# Designing a minibinder for a DUF3168 domain-containing protein

The target is a DUF3168 domain-containing protein from Hyphomicrobiales.

Target sequence: MPSTETSIWLALRGQVESLVLDPIHAVSYPNEAFTPPTDDTGPMPYLVVTHLPNTTNRPFIGSDDEQQFQGILQIAVMSKPNQDSSVAVEYAGQVADHFATGLILKNGSARVRITKRADISQGFAQNGLWMTPVSIQYLSFN

Starting binder, the first reference: GLPNLPKGFSAAELSVLRGFELNDSPEPQTVSDNIIVDGKLVFVEITVDRAEPNDTEEFELWLKKIVDGQEQWGFLRVTREELEALINQ

This is the structural model for those sequences.
């Protein structure tokens, strides 16, 4: 009995929870407490998840059209500074592969389809780390 | 018949699904036909991207067509009986 919006998020979150990187990346979810991981040498890499439902690029939503929803799941790869950019890009590529085009995610009656290969953005410095955003576009029916 | 048509897809357009073959293949199937719209012959092409059974004895169909270079998606849940009626019409 969850709302459509909740079911869409839970379908997406389930796919994030199944993602396994080497080394393991801790995952920061929206509105949950998160302590960036560290070890004896400093910060360790992690992922930051943001859910952007109903983006401005959606083709059409009508009140009687039922139930076509669009959005973006953004996963930011947070990595050590001062290393070759291919390290972060490799992790970003693995995130993109995990959300392959045509993948259908399910929760309750919600069906969420990944619509294209994820966009991997130029990395930049953020809070002493290197941040590489991965933007995953989807559409959904319920 | 189908109780609810996906938005952007008319019953006339969905008649092209009589060319769809229900099988175990994961491959999309593109079906087409010429139909009459407002007295004119119109070519209609629909891709059945996915047709999967669910746990309530229905098939979930993901439909796509290209309109002015852009993808337009539709989604149907149909019983096997409804699907067979659609294919055999």
């Amino acid at each position: 009995m969850p709302s459509t919006e909740t079911s869409i998020w839970l379908a997406l979150r389930g796919q994030v929870e199944s993602l396994v990187l080497d080394p393991i990346h801790a995952v920061s979810y929206p509105n949950e407490a998160f302590t960036p991981p560290t070890d004896d040498t400093g910060p360790m890499p992690y992922l930051v998840v943001t859910h952007l439902p109903n983006t401005t690029n959606r083709p059409f939503i009508g009140s009687d059209d039922e139930q076509q929803f669009q959005g973006i799941l953004q996963i930011a790869v947070m990595s050590k500074p001062n290393q070759d950019s291919s390290v972060a890009v490799e992790y970003a590529g693995q995130v993109a592969d995990h959300f392959a085009t045509g993948l259908i995610l399910k929760n309750g009656s919600a069906r969420v389809r990944i619509t294209k290969r994820a966009d991997i953005s130029q990395g930049f410095a953020q809070n002493g780390l290197w941040m590489t955003p991965v933007s995953i576009q989807y559409l959904s029916f319920n | 018949g189908l109780p609810n048509l996906p938005k952007g897809f008319s019953a006339a357009e969905l008649s092209v699904l009589r060319g769809f073959e229900l099988n175990d293949s994961p491959e999309p199937q593109t079906v087409s036909d010429n139909i009459i719209v407002d007295g004119k012959l119109v070519f209609v092409e629909i891709t059945v991207d996915r047709a999967e059974p669910n746990d309530t004895e229905e098939f979930e169909l993901w439909l796509k067509k290209i309109v002015d270079g852009q993808e337009q998606w539709g989604f149907l849940r149909v019983t096997r009986e409804e699907l067979e009626a659609l294919i055999n019409q």

Every structure here is a prediction, and every statement about binding is drawn from those predictions rather than from measurement.

## 1. K7L and R77M

What happens when the binder's loop residue K7 and strand 4 residue R77 both become hydrophobic?

The pair is predicted to be tolerated, and the reference stays. The binder repositions, with L7 against target I61, whereas K7 lay against D65 and E66. M77 lacks the arginine's hydrogen bond to the target S109 backbone, but also its positive charge beside target R111, so these effects may offset each other.

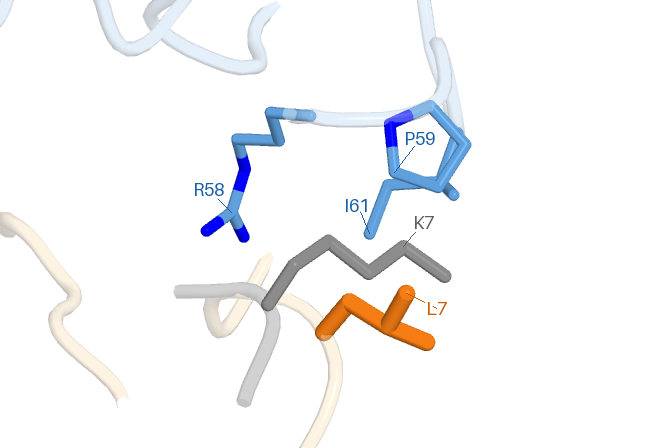
K7L near target R58, P59 and I61, with the old binder overlaid on the new pose, the old side chain gray, the new one orange and target residues blue. Throughout, dashed lines are the polar contacts of just the one model drawn; the text follows the consensus of the predictions, so the two can differ.

## 2. R77Q

How does glutamine fare at binder position 77?

Predicted affinity decreases sharply. The mutant cannot be placed reliably on the target, so its contacts are unknown. Losing the hydrogen bond to target S109 is an incomplete explanation, since the methionine mutant loses it too.

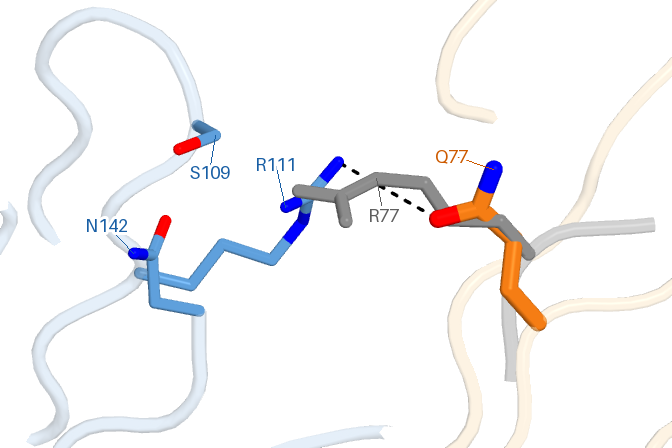
R77Q with target S109, R111 and N142.

## 3. W62V

What does valine do in place of the binder's W62, on strand 3?

It brings a large predicted loss. The tryptophan covers target I104, L139 and F141 and lies against R111 and R113, while the mutant has no dependable docked position. Valine is probably too small to cover this broad patch.

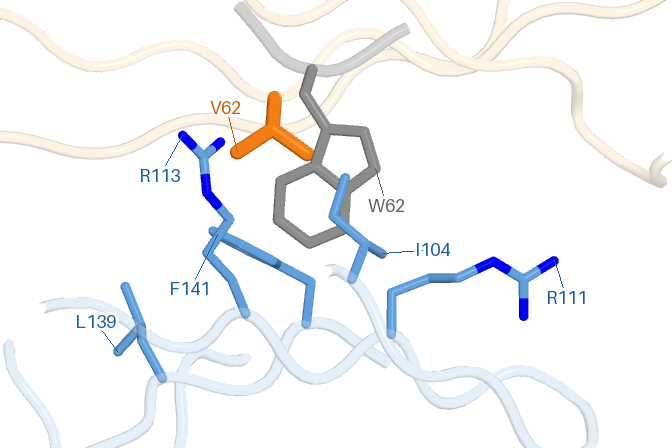
W62V with target I104, R111, R113, L139 and F141.

## 4. W62I and F75L

How does the binder respond when W62 and F75, on adjacent strands, both become aliphatic?

The combination is predicted to be damaging. In an altered pose, I62 retains target I104, R113 and F141 but loses R111 and L139. L75 keeps F141 but also loses R111. Flat rings may suit that arginine better than branched chains do, although the two mutations cannot be judged separately.

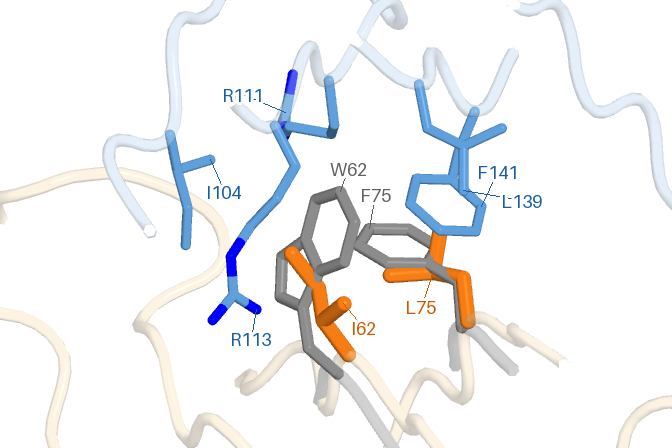
W62I and F75L with target I104, R111, R113, L139 and F141.

## 5. K7N

What follows from placing asparagine at binder position 7?

Predicted affinity is essentially unchanged, and the reference is kept. N7 only grazes target G62 and E66, where lysine rested against D65 and E66. Together with the leucine mutant, this suggests that the loop contact contributes little.

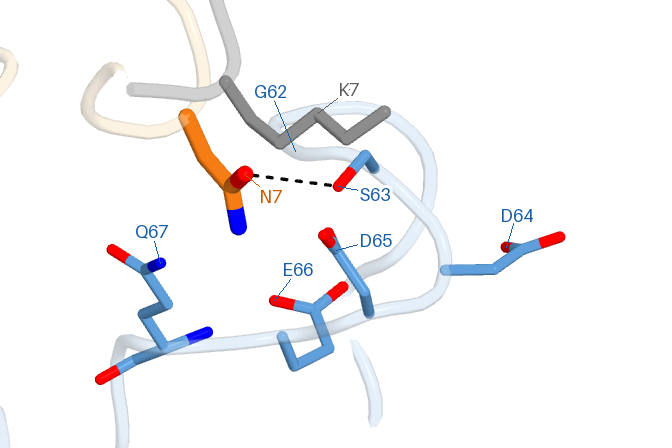
K7N beside the target stretch from G62 to Q67.

## 6. W62E

How does an acid fare at binder position 62?

W62E is predicted to be severely damaging, and no reliable complex emerges. Glutamate might in principle pair with target R111 or R113, but it probably cannot replace the ring's cover of the hydrophobic I104, L139 and F141.

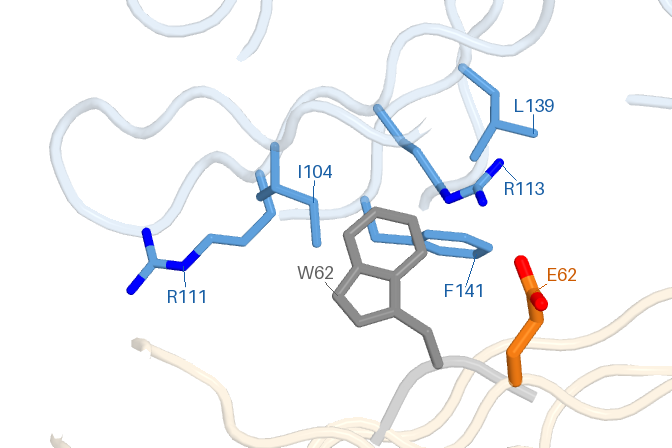
W62E overlaid on the earlier design's pose, with target I104, R111, R113, L139 and F141.

## 7. W62F

What is the effect of phenylalanine at the same position?

It is predicted to be tolerated, though it does not displace the reference. F62 keeps target I104, R111 and R113, adds K106 and gives up L139 and F141. As the binder settles differently, its D49 and E60 form salt bridges with target K106. The substitutions so far suggest that an aromatic face matters here, plausibly because it can lie against both hydrocarbon and arginine side chains.

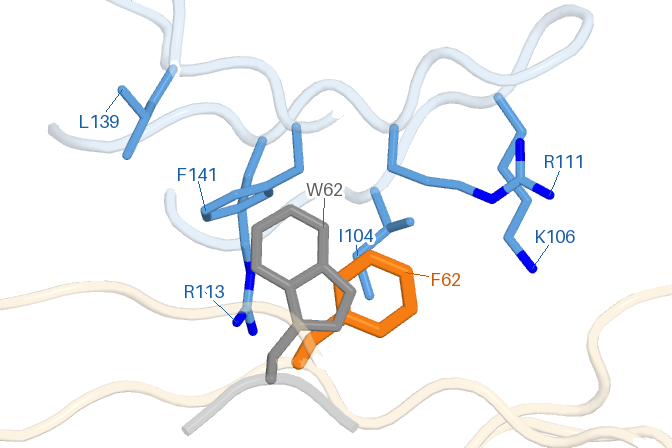
W62F with target I104, K106, R111, R113, L139 and F141.

## 8. R50L

What happens when R50, on binder strand 2, becomes leucine?

Predicted affinity increases, and this mutant becomes the reference. R50 touched target I104 and hydrogen-bonded to the G102 backbone, but also held a positive charge near R113. L50 makes no lasting contact, so the benefit may come from relieving that repulsion or from the binder's new placement.

Binder P28 now meets target I104, and binder T47 lies against R113 and hydrogen-bonds to it. The salt bridges from binder D49 to target R113 and from binder E52 to target K106 disappear.

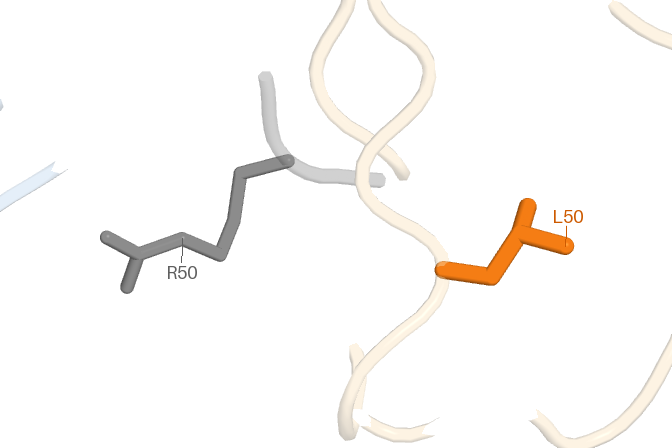
R50L with the old binder overlaid on the new pose and no target residue near enough to draw.

## 9. T47V

What comes of exchanging T47, on binder strand 2, for valine?

The result is a large predicted loss. Valine has nearly the same shape as threonine but no hydroxyl, so the hydrogen bond to target R113 goes, and V47 only brushes I104 and R113. Binder E45 gains a salt bridge to R113 without making up the difference. The arginine appears to favor a polar partner at position 47.

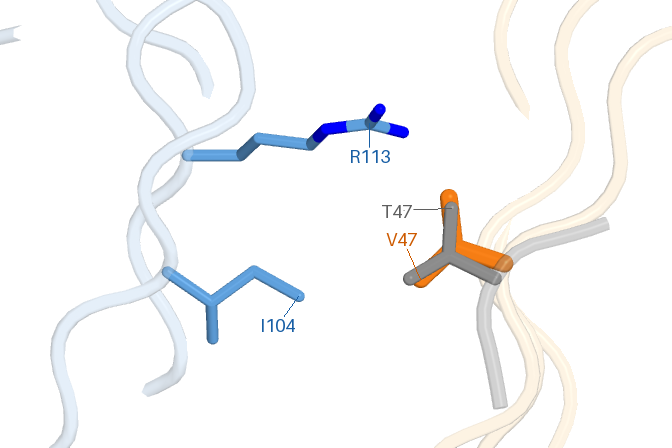
T47V with target I104 and R113.

## 10. P28G and W62F

How does the binder fare with glycine at loop position 28 and phenylalanine at 62?

Predicted affinity decreases. G28 loses the proline's contact with target I104, while F62 gains K106 but loses V112, L139 and F141. Binder T47 also parts from target R113, and binder W73 from F141. W62F alone is tolerated in the starting design, but the reference has since changed, so the loss cannot be assigned to P28G alone.

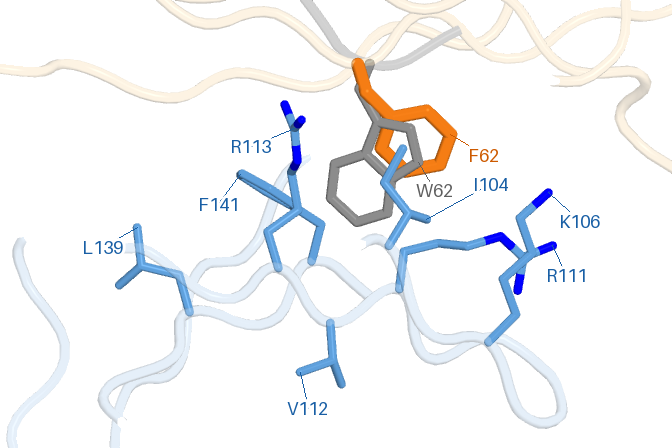
W62F with target I104, K106, R111, V112, R113, L139 and F141.

## 11. E60K

What does reversing the charge of E60, on binder strand 3, do?

The reversal is predicted to be strongly damaging. E60 forms a salt bridge with target R111, and lysine probably replaces that attraction with repulsion. K60 does hydrogen-bond to the target S109 backbone, but in the rearranged complex binder R77 loses its own bond there and binder F75 leaves R111.

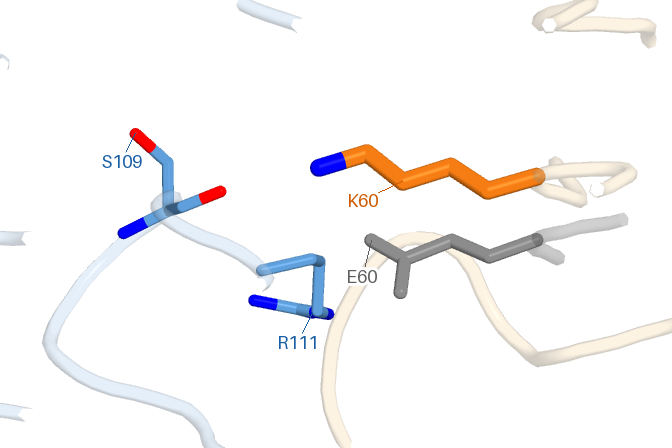
E60K with target S109 and R111.

## 12. D49Y

What if the binder's D49, on strand 2, becomes tyrosine?

Predicted affinity decreases steeply. In the reference, D49 forms a salt bridge with target K106. Tyrosine rests against I104 and K106 but cannot supply the negative charge. Binder P28, W62 and R77 also lose their respective contacts with target I104, V112 and S109, suggesting that the bulky ring disturbs the surrounding fit.

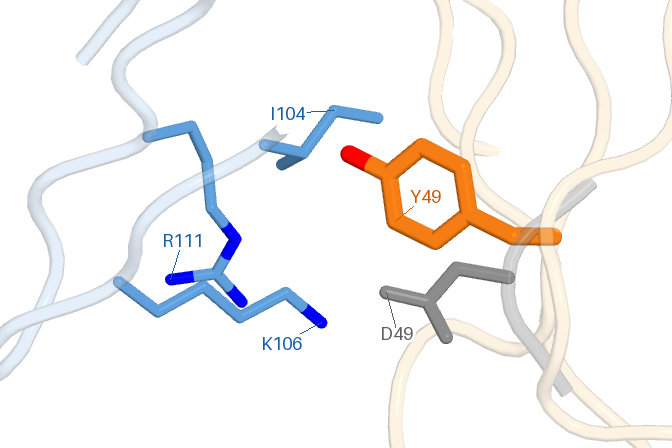
D49Y with target I104, K106 and R111.

## 13. E60Q and W73M

What is the combined effect of glutamine at binder position 60 and methionine at 73, on strand 4?

Together they give a large predicted loss, with no trustworthy placement on the target. Glutamine removes the charge that pairs with target R111, and methionine removes the ring that covers R113, T115, L139 and F141. Either mutation, or both, could be responsible.

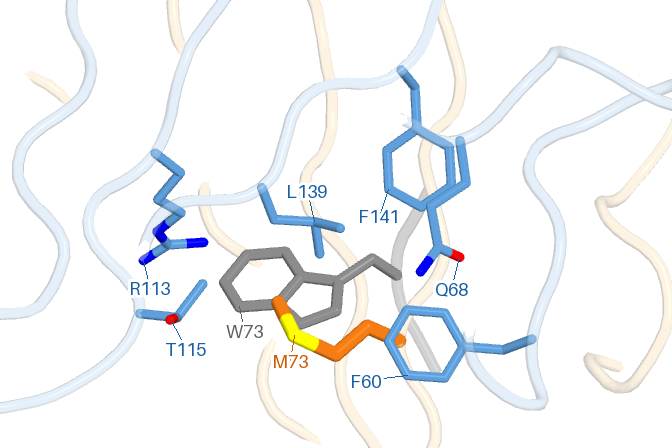
W73M with target F60, Q68, R113, T115, L139 and F141.

## 14. T56P and E57N

How do two mutations in the binder loop before strand 3 affect the design?

They are predicted to be advantageous, and both enter the reference. Neither position contacts the target consistently, before or after. Elsewhere, binder L50 and A51 gain backbone hydrogen bonds to target K106 and R111, respectively, and binder D49 reaches I104, while binder W73 loses T115. Proline may stiffen the loop and help align the nearby backbone, but neither mutation is tested alone.

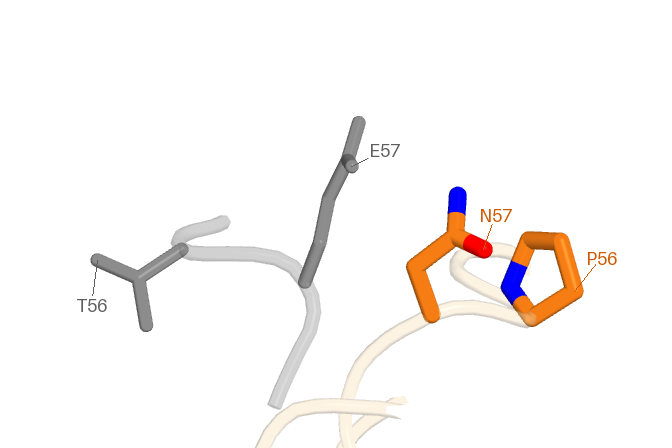
T56P and E57N with the old binder overlaid on the new pose and no target residue within drawing range.

## 15. E58R

What does arginine do in place of E58, on binder strand 3?

It gives a predicted gain and is carried into the reference. Neither side chain has a persistent contact with the target, so the contacts do not explain the result. An effect on the binder's own fold or charge balance is possible.

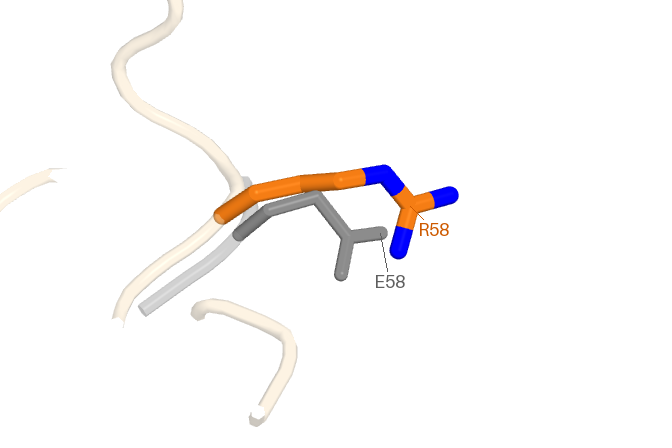
E58R, with no target residue close enough to show.

## 16. F75E

How does glutamate fare in place of the binder's F75?

The mutation is predicted to be highly damaging. F75 lies against target R111 and F141, whereas E75 retains only F141 and forms no salt bridge with the arginine. Binder W62 loses target V112, and binder R77 loses its hydrogen bonds to the backbone of target S109 and N142. A charge is probably a poor substitute for a ring beside the nonpolar F141.

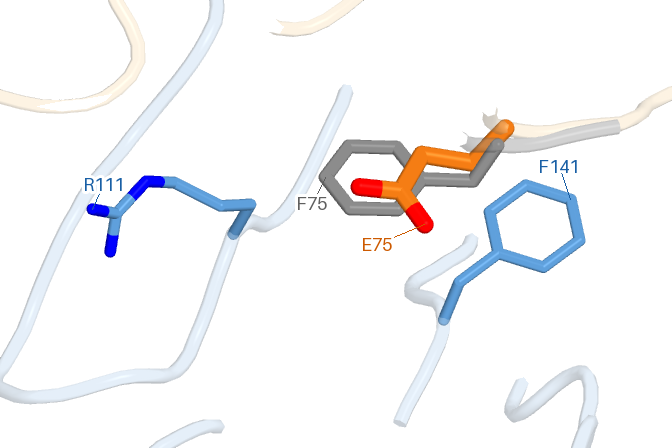
F75E with target R111 and F141.

## The final design

The best design carries R50L, T56P, E57N and E58R. Its predicted affinity is far higher than that of the starting binder, and its interface is modelled with confidence.

Final sequence: GLPNLPKGFSAAELSVLRGFELNDSPEPQTVSDNIIVDGKLVFVEITVDLAEPNDPNRFELWLKKIVDGQEQWGFLRVTREELEALINQ

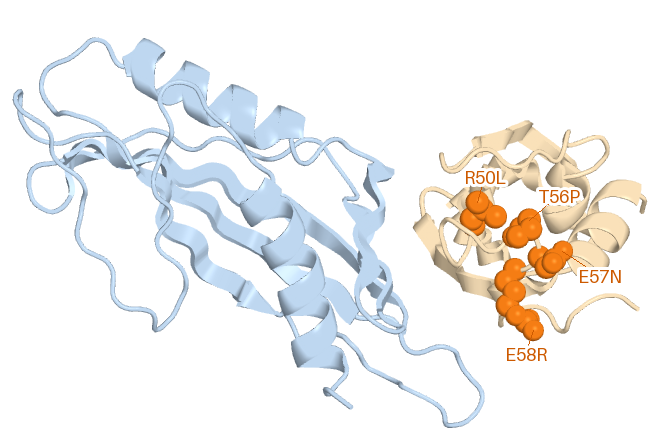
The final complex, with the target pale blue, the binder pale orange and the side chains that differ from the start as orange spheres.

## What this target wants from a binder

The target offers strands on which the hydrophobic I104, L139 and F141 sit among the positive K106, R111 and R113. The predictions favor covering this surface with aromatic side chains at binder positions 62, 73 and 75. The evidence is clearest at 62, where tryptophan serves and phenylalanine is tolerated in the starting design. W73 is changed only alongside another mutation, as is P28, which adds cover for target I104.

Around these rings, the predictions favor matched polar partners: binder D49 for target K106, E60 for R111 and the T47 hydroxyl for R113. In the final model, binder E52 also pairs with target R111, and binder L50 and A51 contribute backbone hydrogen bonds. Leucine is preferred to arginine at 50, and P56 with N57, as well as R58, appear to help indirectly. Position 7 is permissive.

The predictions argue against valine at 47 or 62, glutamate at 62 or 75, tyrosine at 49, lysine at 60 and glutamine at 77. On this positively charged surface, they favor an acid where it forms a salt bridge, but not where it replaces an aromatic ring.